Student: How does a small helical binder grip a surface that mixes hydrophobic side chains with hydroxyls and exposed backbone? It has to cover the greasy parts while replacing the hydrogen bonds that polar groups make with water. The target here is an archaeal HEPN domain-containing protein, and the design is a 93-residue minibinder.

Target sequence: MRKEVEQWWKQAKKDLDTARHCKSSEDYYACAFFCHQAVEKSLKALYIEKRRASPGATHSLIYLATEVEMPEGFFSFLRQMTPVFVTTRYPDAAYGVPYELYDETIAGEILEKSSEVIEWVASQIEKSQSG

Starting binder: SEGLSEKEREEEEILETHIAMAEDLAEFYAKGDLTPEQLAQLINQGLRRLDDNLSLIERFYEALLRIFPGSEEAQKAVESVFKEVYAEALANQ

Folding the sequences together gives this model.
């Protein structure tokens, strides 16, 4: 695995693990935040692996997913994560108090689907490394 | 900056954060991460966080027009939300 891909990929997996700990601690807002981070970093890792280029500073999951030819079945979930980015990154500009937007059910669904994204990315990276 | 009161400095920081959010929203909209309805909802939330401050509402709207120049649909959504929020802010003076 190339060094830059490995760095993004390791950090993506760490962020997903952090999200699991946050959910277990009933920090559902933090769970959602780290799920978004994990998904974004995993797609950036795969982008670099497949495109041999920097993805830039984008936070668009749809752009990254399109560029890595991710199955269309994931795209509904990725769009649902856009409000997660906005509410967790810009609390002063977002309506309400972000931690009140998340409960166990919402965080659990986000975590499950984020894990599915990470698993798909892992399979793609493994295919590329194997030839 | 030097010469600004604490209130003026706080208002500039609020505007900077709103503009940064709007720049991300523009990328999300252009790249398909947001529908026009989601965009309108997020802009509405942002405008309402300005707490009826007419100057900040006007300045944020001016920035939005520069940020969303190429989409008639996005510009109409932003304009519609601005008109509603501005009218309510005026009524609350």
């Amino acid at each position: 695995m190339r060094k830059e891909v490995e760095q993004w990929w390791k950090q993506a997996k760490k962020d997903l693990d952090t999200a699991r700990h946050c959910k277990s601690s009933e920090d559902y807002y933090a769970c959602a935040f780290f799920c978004h981070q994990a998904v974004e970093k995993s797609l950036k890792a795969l982008y670099i692996e497949k495109r041999r280029a920097s993805p830039g500073a984008t936070h668009s999951l749809i752009y990254l997913a399109t560029e890595v030819e991710m199955p269309e079945g994931f795209f509904s979930f990725l769009r649902q994560m856009t409000p997660v980015f906005v509410t967790t990154r810009y609390p002063d500009a977002a309506y309400g108090v972000p931690y009140e937007l998340y409960d166990e059910t919402i965080a659990g669904e986000i975590l499950e689907k984020s894990s599915e994204v990470i698993e798909w990315v892992a399979s793609q990276i493994e295919k590329s490394q194997s030839g | 900056s030097e010469g600004l009161s604490e209130k003026e400095r706080e208002e500039e920081e609020i505007l900077e954060t709103h503009i940064a959010m709007a720049e991300d929203l523009a990328e999300f909209y252009a790249k398909g991460d947001l529908t026009p309805e989601q965009l309108a909802q997020l802009i509405n939330q942002g405008l309402r966080r300005l707490d009826d401050n007419l100057s900040l509402i006007e300045r944020f709207y001016e920035a939005l027009l520069r940020i969303f120049p190429g989409s008639e649909e996005a510009q109409k959504a932003v304009e519609s939300v601005f008109k509603e929020v501005y009218a309510e802010a005026l009524a609350n003076q």

Tutor: The structures and binding effects are all computed, so they would need confirming by experiment. Each candidate carries edits to the binder and is compared with the parent, meaning the best design so far.

Student: What's the effect of A20->T with K31->N on binding?

Tutor: Neutral, by prediction. Both sit in helix 1. T20 still rests against target Y90 but loses alanine's backbone hydrogen bond to it. N31 keeps lysine's contacts with target S60 and Y63 and adds a hydrogen bond to S60. Gains and losses may cancel, and the starting design remains the parent.

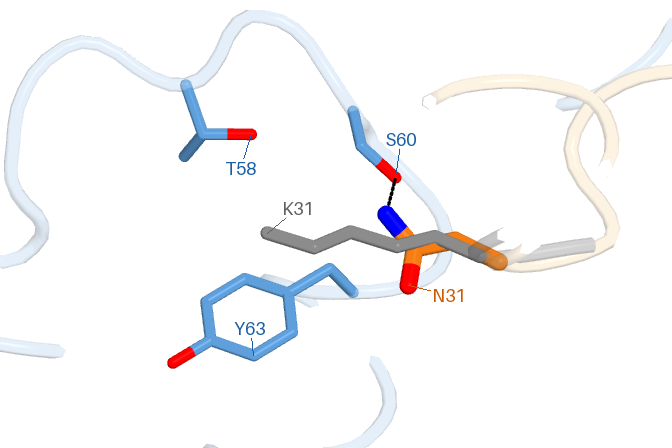
K31->N, with the old side chain gray, the new one orange, and target T58, S60 and Y63 blue. Each close-up shows one of several predicted models, with close polar atoms joined by dashes; the text goes by what most predictions agree on, which may be fewer bonds.

Student: Does D33->S with L42->Y hurt or help?

Tutor: It hurts predicted binding. D33, in the loop after helix 1, hydrogen-bonds to target S60 and the backbone of L61 and I62, and also contacts T82. Serine retains only the S60 bond, probably because a hydroxyl cannot serve as many donors as a carboxylate. In helix 2, Y42 meets target V86 just as leucine does.

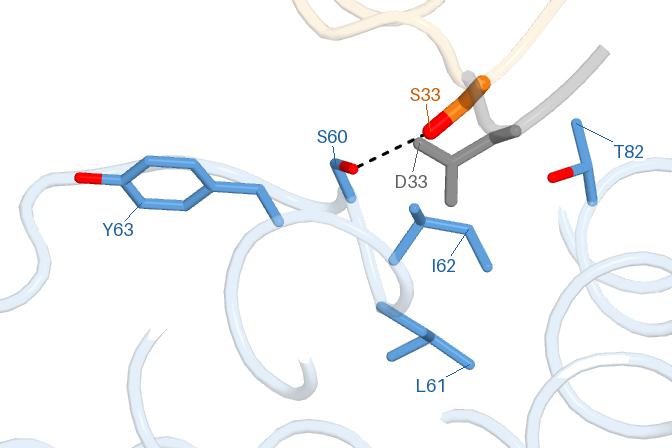
D33->S beside target S60, L61, I62, Y63 and T82.

Student: F28->R with L42->F: good idea or bad idea for binding?

Tutor: Bad idea; predicted binding drops sharply. The parent's F28, in helix 1, lies against target H59, S60, T82 and F85, while its L42 touches target V86. Putting a charge where that ring sits is plausibly costly, but the candidate has no reliable bound model, so neither edit can be singled out.

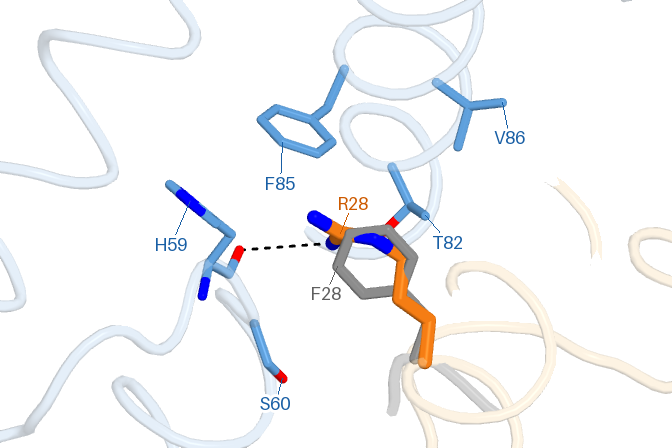
F28->R among target H59, S60, T82, F85 and V86.

Student: Evaluate the effect of G46->L on affinity.

Tutor: Computed affinity decreases greatly. G46, in helix 2, just grazes target A93. With leucine there, the binder cannot be placed with confidence. Glycine lets backbones approach closely, so a likely explanation is that a bulky side chain has no room.

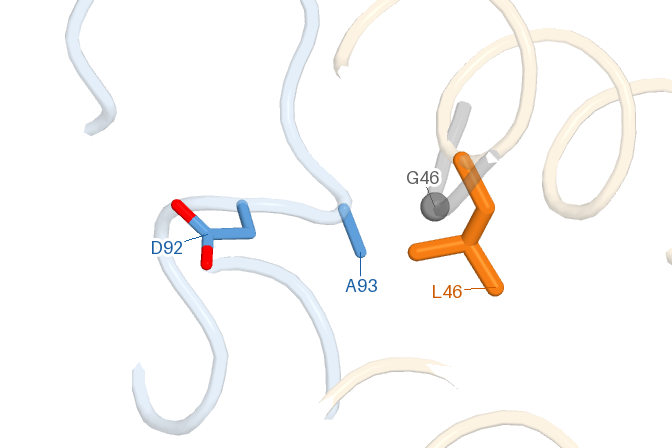
G46->L near target D92 and A93.

Student: Does A20->L with L25->P reduce affinity?

Tutor: Yes, the predicted reduction is large. In the parent, A20 sits against target Y90 and L25 brushes target V86. No trustworthy complex emerges for the candidate. Proline lacks the backbone NH that a helix relies on and may distort helix 1, though crowding by L20 could also contribute.

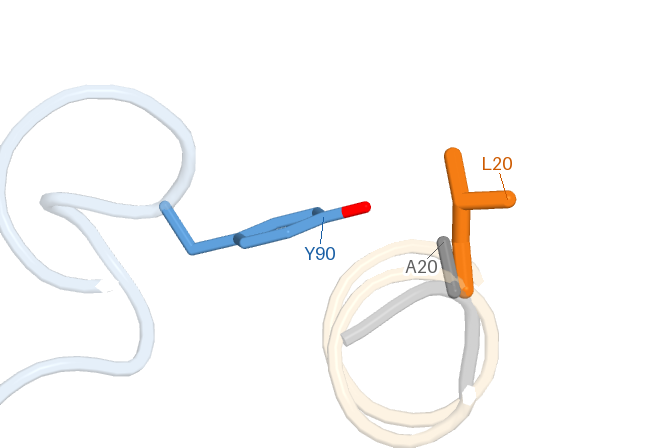
A20->L beside target Y90, with the candidate laid onto the parent's pose.

Student: Give me a call on K31->G with D33->G: keep, cut, or indifferent?

Tutor: Cut; modelled binding is far worse. Position 31 gives up its packing against target S60 and Y63, and position 33 loses all its hydrogen bonds to the target. The glycines make only glancing contact and may also loosen the end of helix 1. New packing against target V86 elsewhere does not compensate.

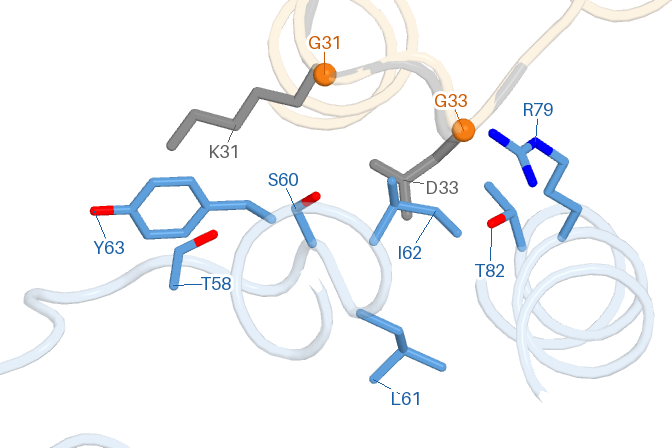
D33->G and K31->G with target T58, S60, L61, I62, Y63, R79 and T82.

Student: A verdict on the effect of K31->N with V81->I?

Tutor: Positive, as predicted binding goes, and this becomes the parent. N31 gains a hydrogen bond to target S60 but lets go of Y63. Binder position 81, in helix 4, has no lasting target contact before or after. Elsewhere, binder L25 and F28 pack against target V86, and binder D24 forms a salt bridge with target R89. Since K31->N also appears in the neutral pairing with A20->T, it cannot take the credit alone.

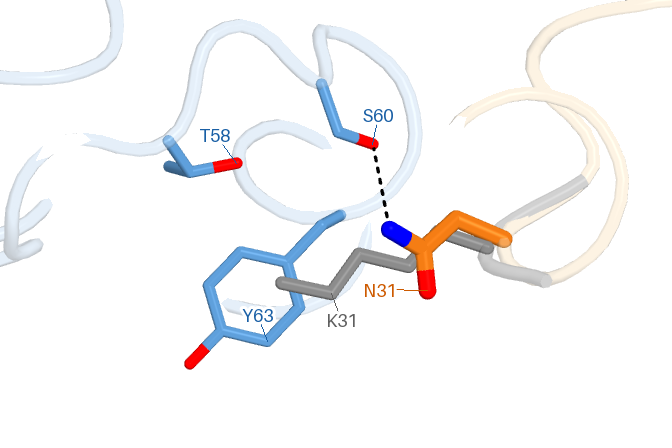
K31->N beside target T58, S60 and Y63.

Student: Say whether M21->F with L34->I hurts or helps.

Tutor: It helps in the prediction, and both edits carry forward. F21, in helix 1, covers target V86, Y90 and A93 as methionine does, though not A94. Loop residue I34 keeps target T82 and drops P83, and the salt bridge to target R89 disappears. A rigid ring may fit this hydrophobic patch better than flexible methionine, but the contacts alone don't explain the gain.

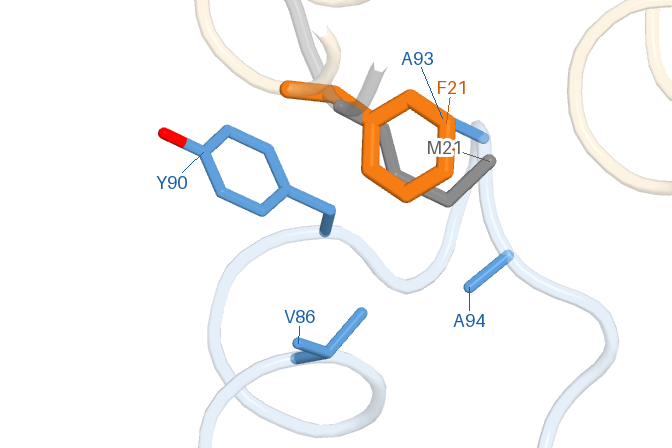
M21->F against target V86, Y90, A93 and A94.

Student: Is F28->L with I34->Q a good idea or a bad one?

Tutor: A bad one; binding is expected to drop. L28 still reaches target S60 and F85 but loses H59, T82 and V86. Polar Q34 only skims target T82, where isoleucine packs. Leucine seems too small to span the ring's site, although either edit could be responsible.

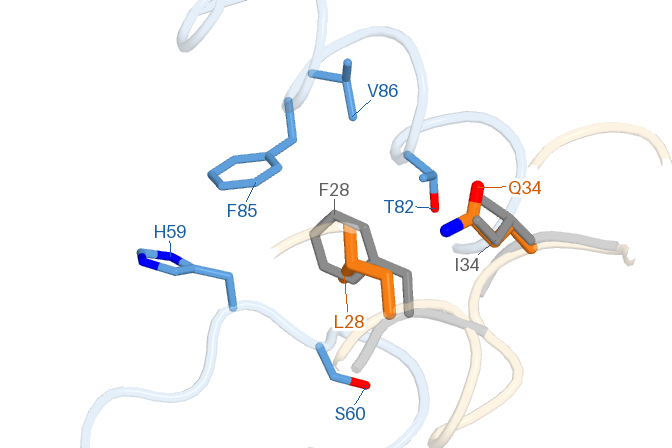
F28->L and I34->Q with target H59, S60, T82, F85 and V86.

Student: How do you evaluate H18->N with L42->I?

Tutor: Predicted affinity decreases steeply. H18, in helix 1, leans on target A93, whereas the smaller asparagine makes no stable contact. I42 trades leucine's faint touch on target V86 for packing against Y95. Binder A20 and F28 also lose packing against target Y90 and V86 respectively, suggesting that the interface shifts.

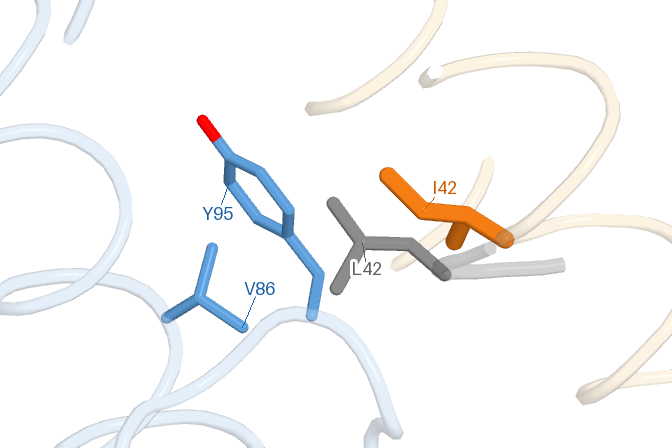
L42->I near target V86 and Y95.

Student: Does F21->W with F28->V lower affinity?

Tutor: Yes, computed affinity falls a long way. W21 holds target Y90 and A93 but loses V86. V28 keeps only target T82 from the broad surface that phenylalanine covers. Valine is probably too short, and tryptophan may fit awkwardly. The salt bridge to target R89 returns without rescuing the candidate.

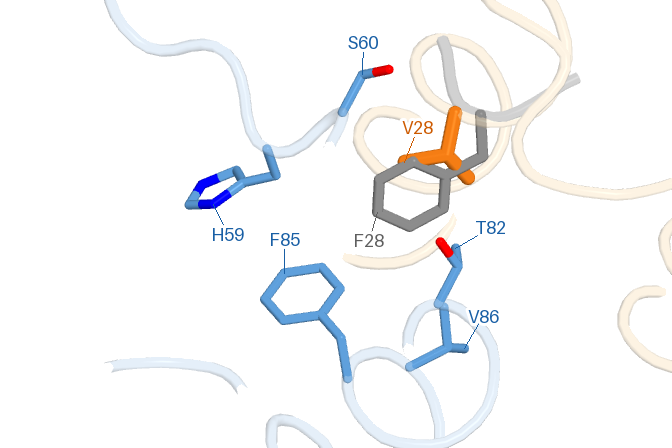
F28->V among target H59, S60, T82, F85 and V86.

Student: Keep, cut, or indifferent on H18->N with Q45->Y?

Tutor: Cut; predicted binding worsens. N18 again loses target A93. In helix 2, Q45 packs against target Y95 and bonds to its backbone, while tyrosine moves both kinds of contact to target D92 and A93. Binder F21 and F28 both come away from target V86, which may outweigh the new polar contacts.

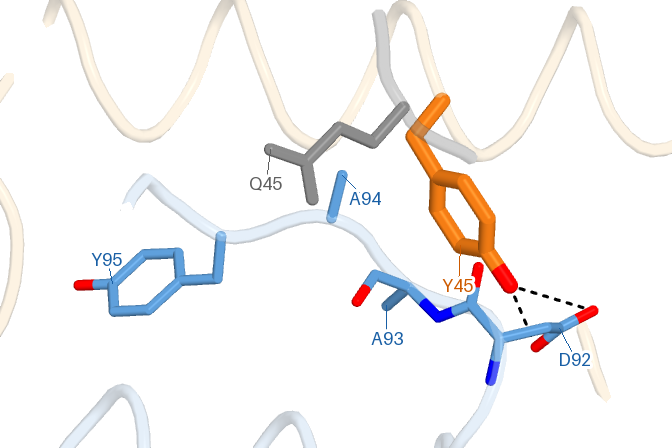
Q45->Y beside target D92, A93, A94 and Y95.

Student: What's the effect of T17->V?

Tutor: Neutral, as modelled, so the parent stays. Threonine and valine are similar in shape, and each only brushes target Y90 from helix 1. The hydroxyl apparently contributes little at this edge of the interface.

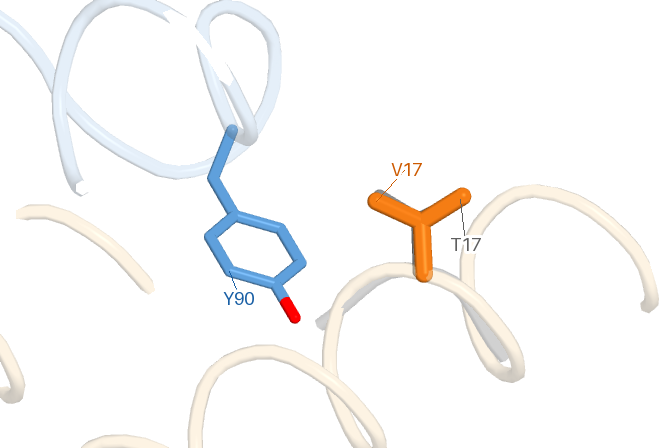
T17->V near target Y90.

Student: Does L42->F alone hurt or help?

Tutor: It helps predicted binding and gives the new parent. Leucine hardly reaches target V86, but phenylalanine packs against P83, V86 and A94, plausibly filling a hydrophobic gap. Binder L25 also regains target V86. Here the edit is isolated, which points to F28->R as the trouble in their earlier pairing, though the parent differs.

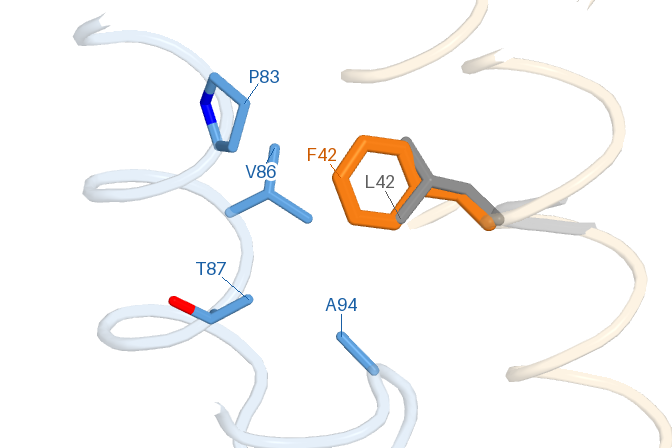
L42->F with target P83, V86, T87 and A94.

Student: And A20->S: good idea or bad?

Tutor: Neither, really. Predicted binding holds steady, and the parent keeps alanine. Serine preserves the packing and backbone hydrogen bond with target Y90, presumably because it is small enough for the same space.

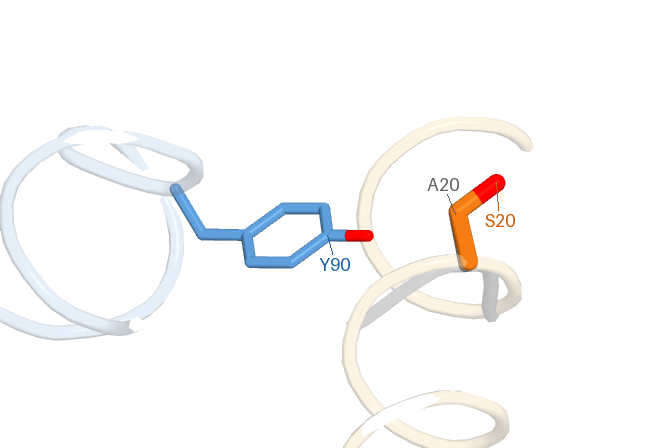
A20->S beside target Y90.

Student: Evaluate F42->L with G46->A.

Tutor: Modelled affinity decreases. Going back to leucine gives up target P83 and A94 and leaves only a light touch on V86. A46 loses the backbone-to-backbone hydrogen bond that this parent's glycine makes with target A93. Losing the ring could explain the drop, so the cost of alanine itself is uncertain.

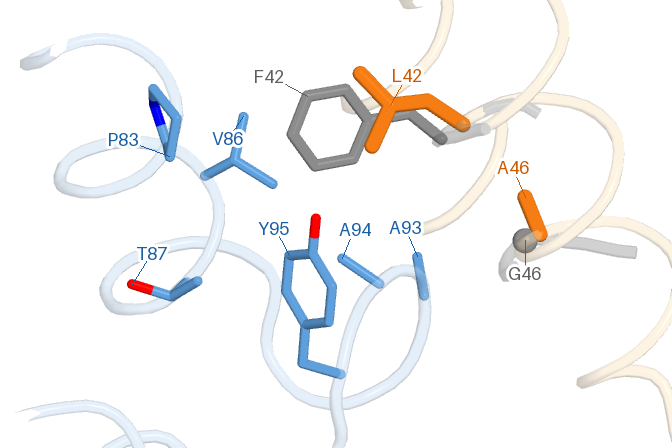
F42->L and G46->A with target P83, V86, T87, A93, A94 and Y95.

Student: Does A20->S with L65->M reduce affinity?

Tutor: No, predicted affinity stays about level, and neither edit is adopted. S20 again matches alanine's contacts with target Y90. Binder position 65, in helix 3, makes no persistent target contact as either leucine or methionine.

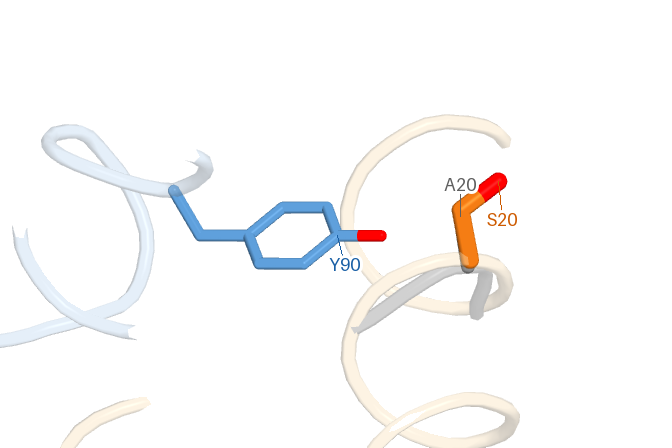
A20->S next to target Y90.

Student: What's your call on F21->V with E27->D?

Tutor: Cut; computed binding worsens. V21 keeps target Y90 and picks up Y95 but abandons V86, A93 and A94. In helix 1, D27 retains glutamate's hydrogen bond to target T58 without its packing against T58 and S60. Binder L25 and F28 lose target V86 too. Both new side chains are shorter, so lost reach is a reasonable explanation.

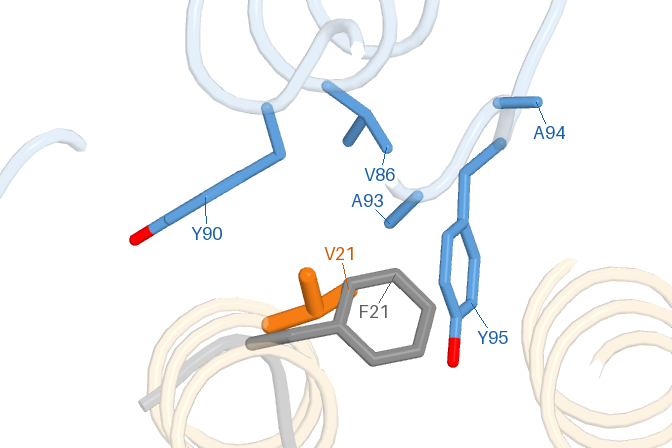
F21->V with target V86, Y90, A93, A94 and Y95.

Student: What does E27->L with D33->T do to binding?

Tutor: Negative, and strongly so in the prediction. The parent's E27 hydrogen-bonds to target T58, and its D33 to target S60, L61 and I62. Leucine's side chain cannot hydrogen-bond, and threonine is probably a poor substitute for a carboxylate. The modelled complex is too uncertain to show what replaces those contacts.

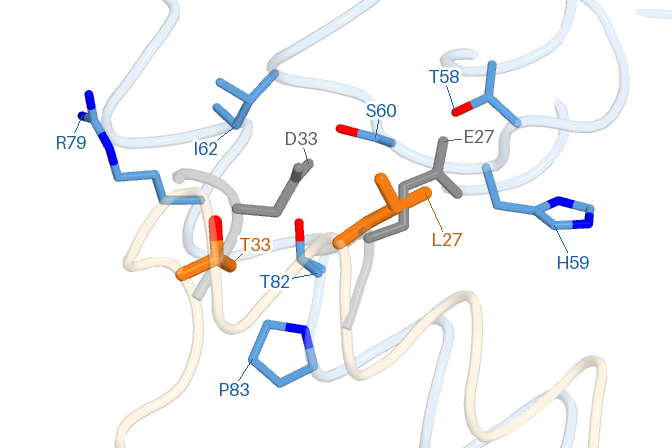
D33->T and E27->L with target T58, H59, S60, I62, R79, T82 and P83.

Student: Which design comes out best overall?

Tutor: The one carrying M21->F, K31->N, L34->I, L42->F and V81->I. It is predicted to bind far better than the start, with a confidently modelled interface.

Final binder: SEGLSEKEREEEEILETHIAFAEDLAEFYANGDITPEQLAQFINQGLRRLDDNLSLIERFYEALLRIFPGSEEAQKAVESIFKEVYAEALANQ

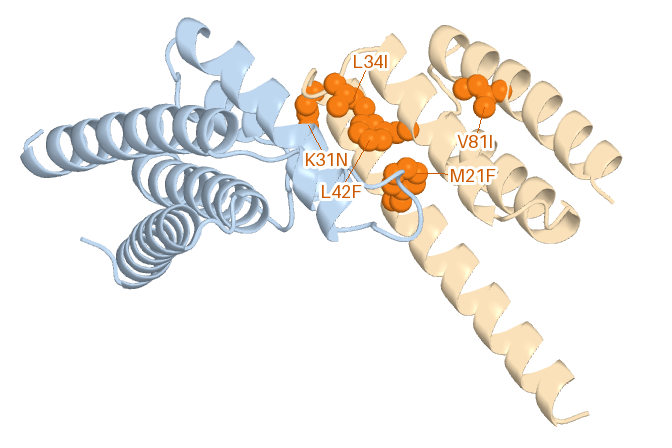
The whole final complex, with the target pale blue, the binder pale orange, and side chains that differ from the start as orange spheres.

Student: So what does this target want from a binder?

Tutor: The predictions favor phenylalanines at binder positions 21, 28 and 42, gathered around target V86. The evidence is cleanest for F42, since the other two change only in paired edits. Beside this hydrophobic core, they favor hydrogen-bonding side chains: binder D33 for target S60 and the backbone of L61 and I62, supported by binder E27 and N31 at target T58 and S60.

Along the target loop from Y90 to Y95, they favor small residues where the binder comes close, alanine or serine at 20 and glycine at 46, with binder H18, Q45 and R49 adding contacts. They argue against shrinking the rings, placing a charge at 28, replacing D33, adding bulk at 46 or putting proline in helix 1, though most of those warnings rest on paired edits.